# A helical minibinder against dTDP-4-dehydrorhamnose 3,5-epimerase

A loop tyrosine, directly following a proline, was the most distinctive residue of this site on bacterial dTDP-4-dehydrorhamnose 3,5-epimerase. A 74-residue minibinder against the site was mutated in rounds, each judged against the baseline, the best design so far. All structures and binding effects described here were inferred by computation, and none was observed experimentally.

Target sequence: MKFEELSLSGAYLIHFDPFQDHRGSFSRIFCQEAFKREGLEHHFSQVNISFNKSKNTLRGLHFQISPYEEVKLISCTKGSVFDVIVDLRKDSKTYGKWQSVELSQKCSQALYVPKNFAHGFKTREDESELLYLISSPYIQNAAAGIYWRDPTLKIEWPDGPPILSSRDSELPKFTEVF

Starting binder: GLREVRRQFEEVLAGLRRERDKMSAQQAATIRFYAKKFREEAKKGEEAARAVLEVLLPFAKVHFPDVYEAYMRR

The predicted pose of the binder on its target:
């Protein structure tokens, strides 16, 4: 298991090493002791699955505010996604910057998203599925978001008309939240 | 009623504002978020307003325990 810090400090791309044989593969995407040694969050209270029927399904950008900030460990178990993180830490030198990662069933990678980052994704294939480990329960009144097509962030989403929930289509602009 | 929930929320908020010099920029932004959320949810009635107060109190407990303790003594 190899930890690659991304350009947005504190976010990591985690490379796992699947054991393969004639039956298939076994992949360890989380190991508490390995995460502890790297100084990362290693207590996750929820494990969630996001199944996305159609290509171009877009969810985000989402986060929770204090004291219910979320650390997320995200892997793609089926299909593929364009995954986006945004640094929301006001004292960070990368505040308001975004980065993308391609996650897929075959990439053998997971994305570690630290507290005070917004997260979203757009699916690249029908029936794409994400597995989340999350360090906080969902708290509706602490839940917040930023409009996916925010003019300040200028995220370069893949082409194709997105399929959004009404809530995500109505999220505020970055400057309205911060 | 809603009037009592609003009074409670404003009391906690006033306590937090007295701690302004000790706040990080992130904490100050969080308090503004909850103040806005309360105004929006209070339009829906007492239950929705109380739900916002119940999120602000844990923030106070974690970051400004004296404000939280003062509220709890009531």
């Amino acid at each position: 298991m190899k930890f690659e810090e991304l350009s947005l400090s504190g976010a990591y791309l985690i490379h796992f090493d699947p054991f393969q044989d004639h039956r298939g593969s076994f992949s360890r995407i989380f190991c508490q002791e390995a995460f502890k040694r790297e100084g990362l969050e290693h207590h996750f209270s929820q494990v969630n699955i996001s199944f996305n029927k159609s290509k171009n399904t877009l969810r985000g950008l989402h986060f929770q505010i204090s004291p219910y900030e979320e650390v997320k460990l995200i892997s793609c178990t089926k299909g593929s996604v364009f995954d986006v993180i945004v640094d929301l830490r006001k004292d960070s030198k990368t505040y308001g910057k975004w980065q993308s990662v391609e996650l897929s069933q075959k990439c053998s990678q997971a994305l570690y998203v630290p507290k005070n980052f917004a997260h979203g994704f757009k699916t690249r294939e029908d029936e794409s599925e994400l597995l989340y480990l999350i360090s906080s329960p969902y708290i509706q009144n602490a839940a917040a978001g930023i409009y996916w097509r925010d003019p300040t962030l200028k995220i370069e989403w893949p082409d194709g008309p997105p399929i959004l929930s009404s809530r995500d289509s109505e999220l505020p602009k970055f400057t309205e939240v911060f | 009623g809603l009037r009592e929930v609003r009074r409670q929320f404003e009391e906690v908020l006033a306590g937090l504002r007295r701690e302004r010099d000790k706040m990080s920029a992130q904490q100050a932004a969080t308090i503004r978020f909850y103040a806005k959320k309360f105004r929006e949810e209070a339009k829906k009635g007492e239950e929705a307003a109380r739900a916002v107060l119940e999120v602000l109190l844990p923030f106070a407990k974690v970051h400004f325990p004296d404000v939280y303790e003062a509220y709890m003594r009531r």

On the binder's second helix, Ala25 and Ala29 initially rested against target Lys90, Arg32 brought a like charge near that lysine, and Phe33 and Tyr34 met target Ile65. The third helix reached target Ser66, Tyr68 and Asn141.

## The helical faces toward target Ser66, Tyr68 and Asn141

Round 1 put aspartate in place of Val52 and alanine in place of Val55 on the binder's third helix. Val52 had grazed target Asn141, while Val55 had packed against Tyr68 and Asn141. Applied together, the mutations were predicted to be highly detrimental to binding. No reliable complex emerged. Lost hydrophobic packing or the added charge could have been responsible.

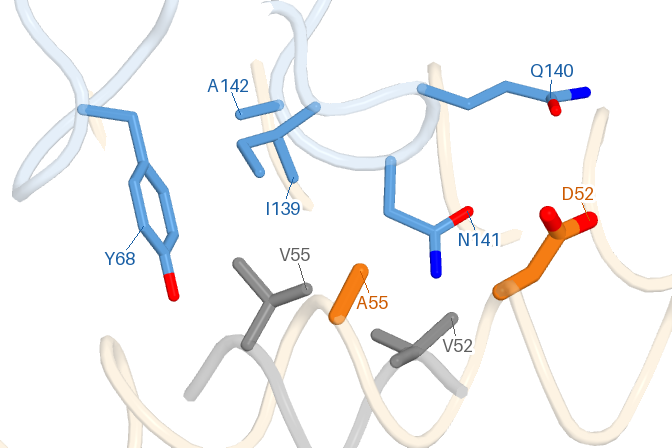
Alanine in place of Val55 and aspartate in place of Val52 near target Tyr68 and Asn141, with old side chains gray, new ones orange and target residues blue. The close-ups each come from a single predicted structure, whose polar contacts are dashed; the text counts only contacts that most of the models share.

Round 2 introduced valine in place of Ala25, which had contacted target Lys90, and leucine in place of Phe59, which had leaned on target Ser66. The computed change in binding was a large decrease. The binder could not be placed with confidence, and neither mutation could be blamed alone.

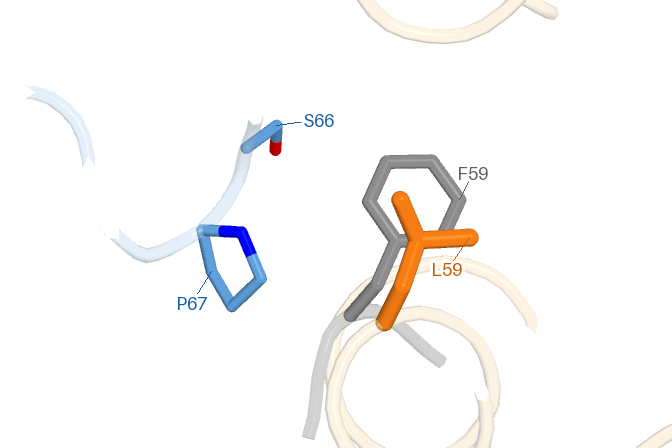
Leucine in place of Phe59, with target Ser66 and Pro67.

Round 3 put serine in place of Thr30, a second-helix residue that had brushed target Ile65 and Ser66. With this mutation, the predicted verdict was improvement, and it entered the baseline. Serine kept the same faint contacts, while binder Phe33 gained packing against target Ala142. Removing a methyl group may have let the helix settle differently.

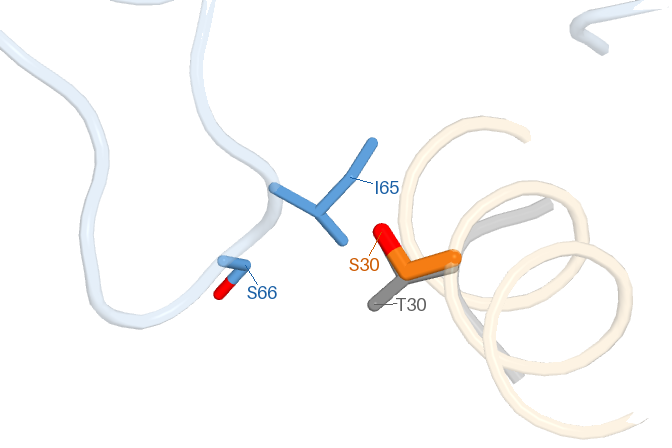
Serine in place of Thr30, with target Ile65 and Ser66.

Round 4 tested asparagine in place of Glu41, farther along the same helix and scarcely touching target Asn141. Modelled affinity was essentially unaltered, and the baseline stood. The new amide formed a hydrogen bond to Asn141, perhaps only replacing comparable bonds to water.

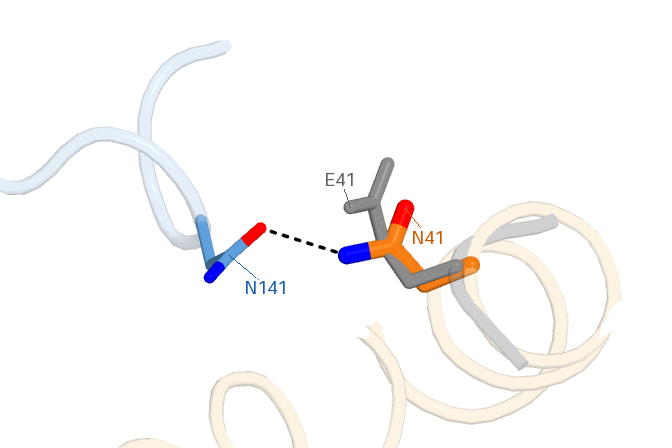
Asparagine in place of Glu41, with target Asn141.

Round 5 put alanine in place of Pro58, which had lightly touched target Pro67 and Tyr68 from the third helix. Applied to this baseline, the mutation was predicted to be strongly detrimental and was set aside. No dependable pose was obtained, and proline's slight contacts did not explain the loss.

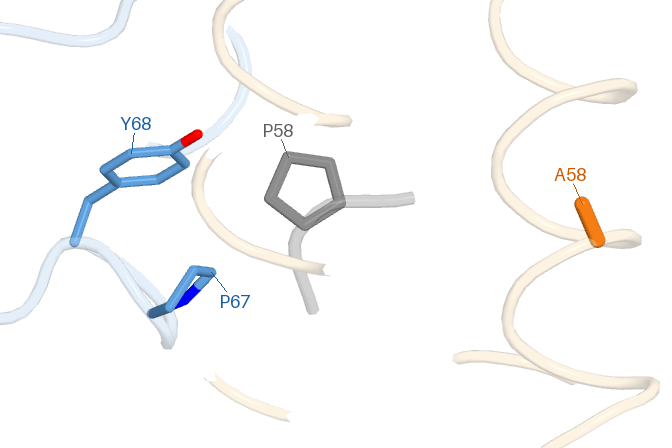
Alanine in place of Pro58, laid onto the earlier design's pose beside target Pro67 and Tyr68.

## The second helix and the target backbone

Round 6 combined alanine in place of Gly15, a first-helix residue without steady target contact, and arginine in place of Lys37, which had rested on target Asn141. The computed change in binding was an increase, and both were carried forward. Arg37 retained that packing and hydrogen-bonded to the backbone of target Gln140 and Ala143, plausibly because its guanidinium group could span several carbonyls. Ala15 made no lasting contact but may have stabilized its helix, so the credit could not be divided.

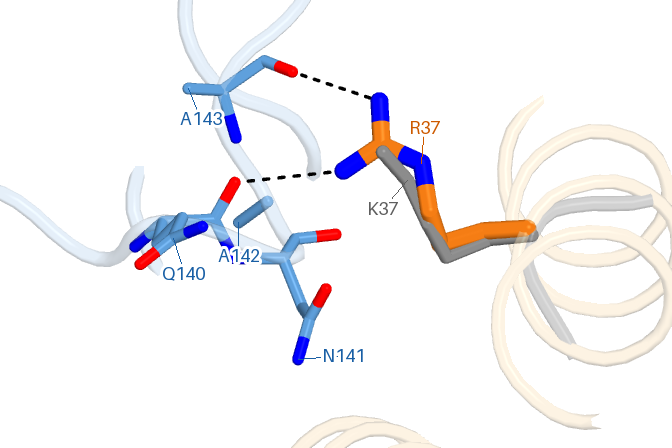
Arginine in place of Lys37, with target Gln140 through Ala143.

Round 7 put asparagine in place of Gln26, which had hydrogen-bonded to the backbone of target Leu88 and Lys90. The predicted verdict was no appreciable change, so glutamine stayed. The shorter amide kept these bonds and packed against Lys90, suggesting that either length could reach.

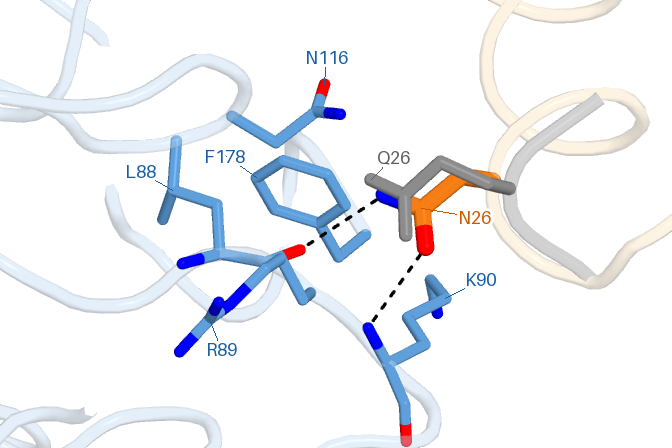
Asparagine in place of Gln26, with target Leu88, Lys90 and Asn116.

Round 8 introduced valine in place of Arg37, the binder's link to target Gln140, Asn141 and Ala143. Modelled affinity was compromised, and arginine was retained. Valine still packed against Asn141, but its side chain could donate no hydrogen bonds, which probably accounted for the decline.

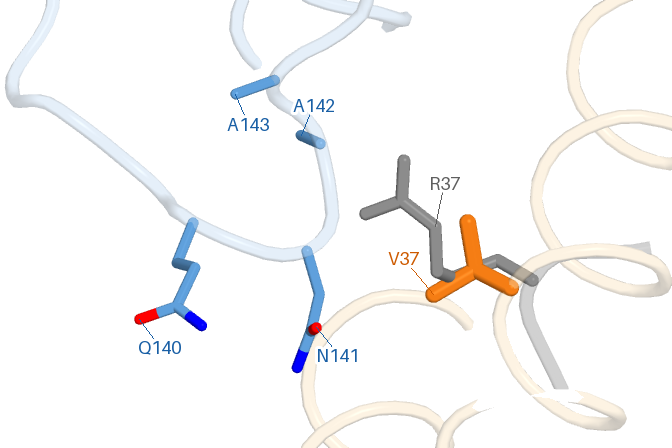
Valine in place of Arg37, with target Gln140 through Ala143.

## The third helix beside target Pro67

Round 9 paired lysine in place of Glu41, at the fringe of target Asn141, with leucine in place of Phe59, which had lain against target Ser66. Applied to this binder, the pair was predicted to be severely detrimental. No trustworthy pose resulted. Leucine's presence here and in round 2 suggested that the aromatic ring mattered, although that mutation was never isolated.

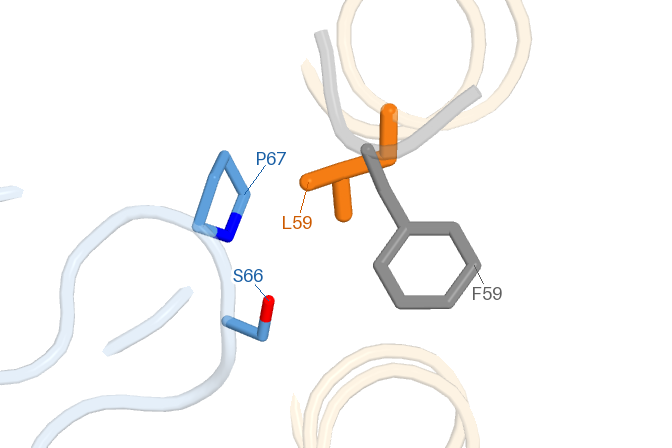
Leucine in place of Phe59, laid onto the earlier design's pose beside target Ser66 and Pro67.

Round 10 again put alanine in place of Pro58, still in marginal contact with target Pro67 and Tyr68. Computed binding increased, and the mutation joined the baseline. Ala58 packed against Tyr68. Binder Gln26 and Ala29 gained contacts with target Asn116 and Phe178, respectively, while Phe33 lost target Ala142.

Alanine may have allowed a more regular helix. Since the baseline differed from that of round 5 only by Ala15 and Arg37, the benefit perhaps depended on their support, though the contacts did not establish why the outcome reversed.

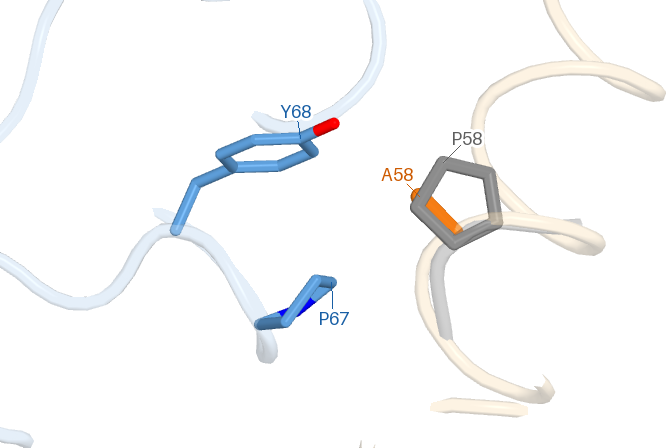
Alanine in place of Pro58, with target Pro67 and Tyr68.

## The target loops carrying Lys90 and Tyr68

Round 11 revisited asparagine in place of Gln26, which now touched target Asn116 besides bonding to the Leu88 and Lys90 backbone. The predicted verdict was again little change, and glutamine remained. Asparagine preserved the hydrogen bonds and exchanged packing against Asn116 for Lys90, apparently an even trade.

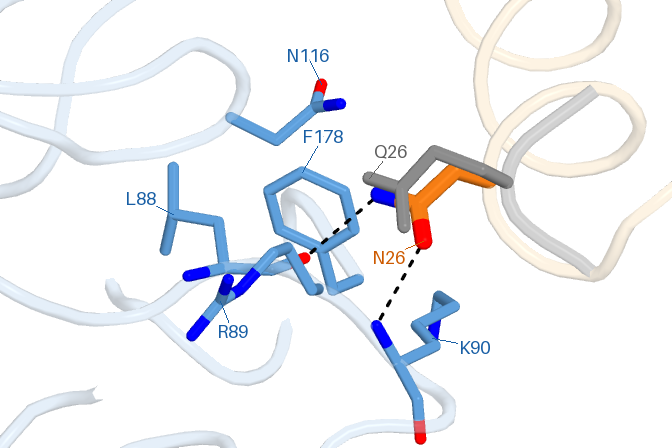
Asparagine in place of Gln26, with target Leu88, Lys90, Asn116 and Phe178.

Round 12 put serine in place of Ala58, which had sat against target Tyr68. Expected affinity was about unaltered, and alanine was kept. Serine maintained the packing and added a hydrogen bond to Tyr68, whose value may have been offset by the cost of stripping water from the hydroxyl.

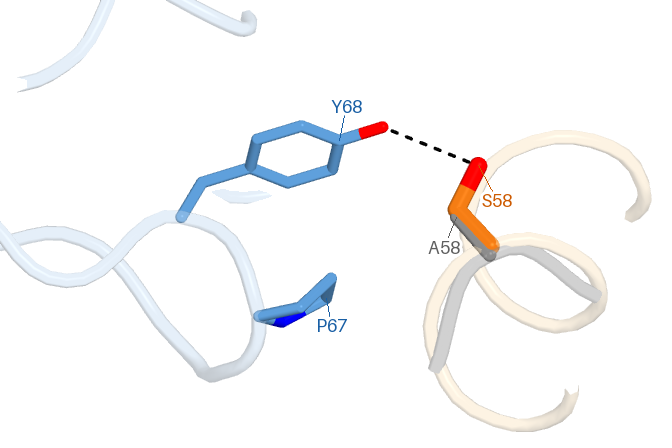
Serine in place of Ala58, with target Pro67 and Tyr68.

Round 13 combined glutamine in place of Glu41, which had skimmed target Asn141, and asparagine in place of His63, which had hydrogen-bonded to target Ser66. Together they were predicted to be very detrimental to binding. The binder's placement became uncertain. Asparagine may have been too short to reach Ser66, but a contribution from glutamine could not be excluded.

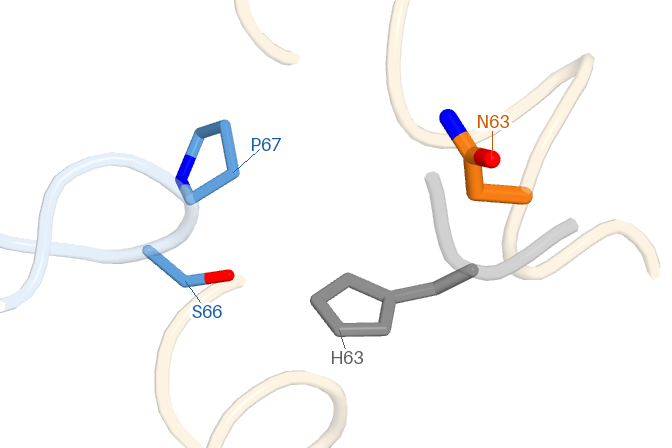
Asparagine in place of His63, with target Ser66 and Pro67.

## The binder's periphery and the contact with target Tyr68

Round 14 put glycine in place of Asp21, a first-helix residue with no persistent target contact. The computed change in binding was negligible, and the mutation was not adopted. Binder Phe33 regained target Ala142, but glycine itself formed no steady contact, consistent with a position outside the interface.

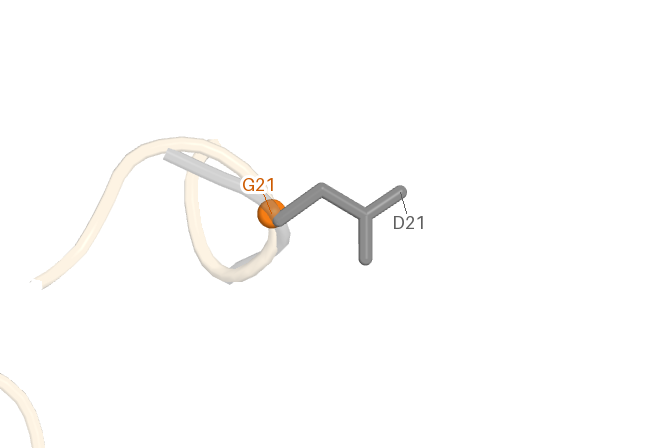
Glycine in place of Asp21, with no target residue near enough to be drawn.

Round 15 introduced aspartate in place of Glu41, which had grazed target Asn141, and tyrosine in place of Ala58, which had rested on target Tyr68. With both introduced, the predicted verdict was marked impairment, and the baseline stood. Asp41 still grazed Asn141, while Tyr58 packed against both Pro67 and Tyr68. These contacts did not explain the loss. Crowding by the ring and aspartate's weak helix propensity were both possible causes.

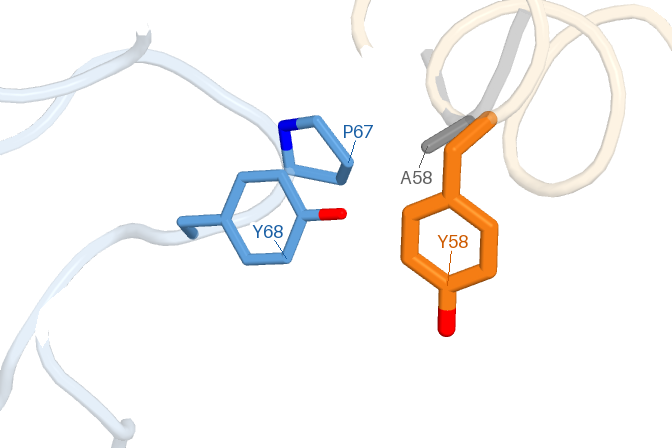
Tyrosine in place of Ala58, with target Pro67 and Tyr68.

## The interface as a whole

The best design came from round 10 and was predicted to bind far better than the starting binder. It carried alanine in place of Gly15, serine in place of Thr30, arginine in place of Lys37 and alanine in place of Pro58, and its interface was modelled with confidence.

Final binder: GLREVRRQFEEVLAALRRERDKMSAQQAASIRFYAKRFREEAKKGEEAARAVLEVLLAFAKVHFPDVYEAYMRR

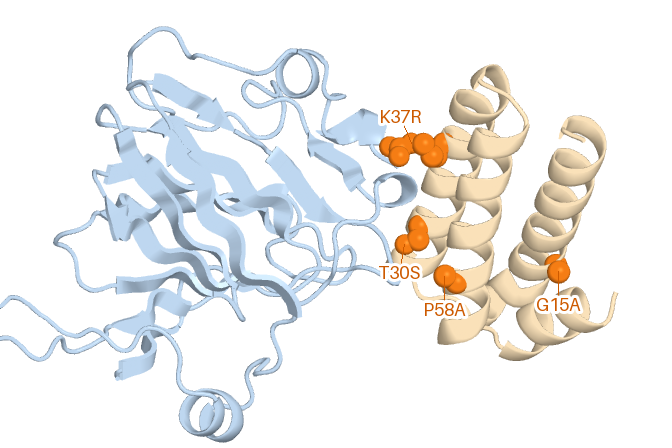
The final complex, with the target pale blue, the binder pale orange and side chains differing from the start as orange spheres.

On the binder's second helix, the predictions favored side chains that hydrogen-bonded to the target backbone: an amide of either length at position 26 for Leu88 and Lys90, and arginine at 37 for Gln140, Asn141 and Ala143. Between them, serine was preferred to threonine at 30, while the aromatic Phe33 and Tyr34, never varied, covered target Ile65.

On the third helix, they favored alanine or serine at 58 against target Tyr68, once Ala15 and Arg37 were present. They also supported keeping hydrophobic Val55 against target Tyr68 and the rings of Phe59 and His63 against target Ser66, although these three were changed only in paired mutations. Binder Val62, untested, contacted target Pro67.

The predictions offered no reason to replace binder Glu41. They argued against valine at 37 and, less certainly, against leucine at 59 or a bulky ring at 58.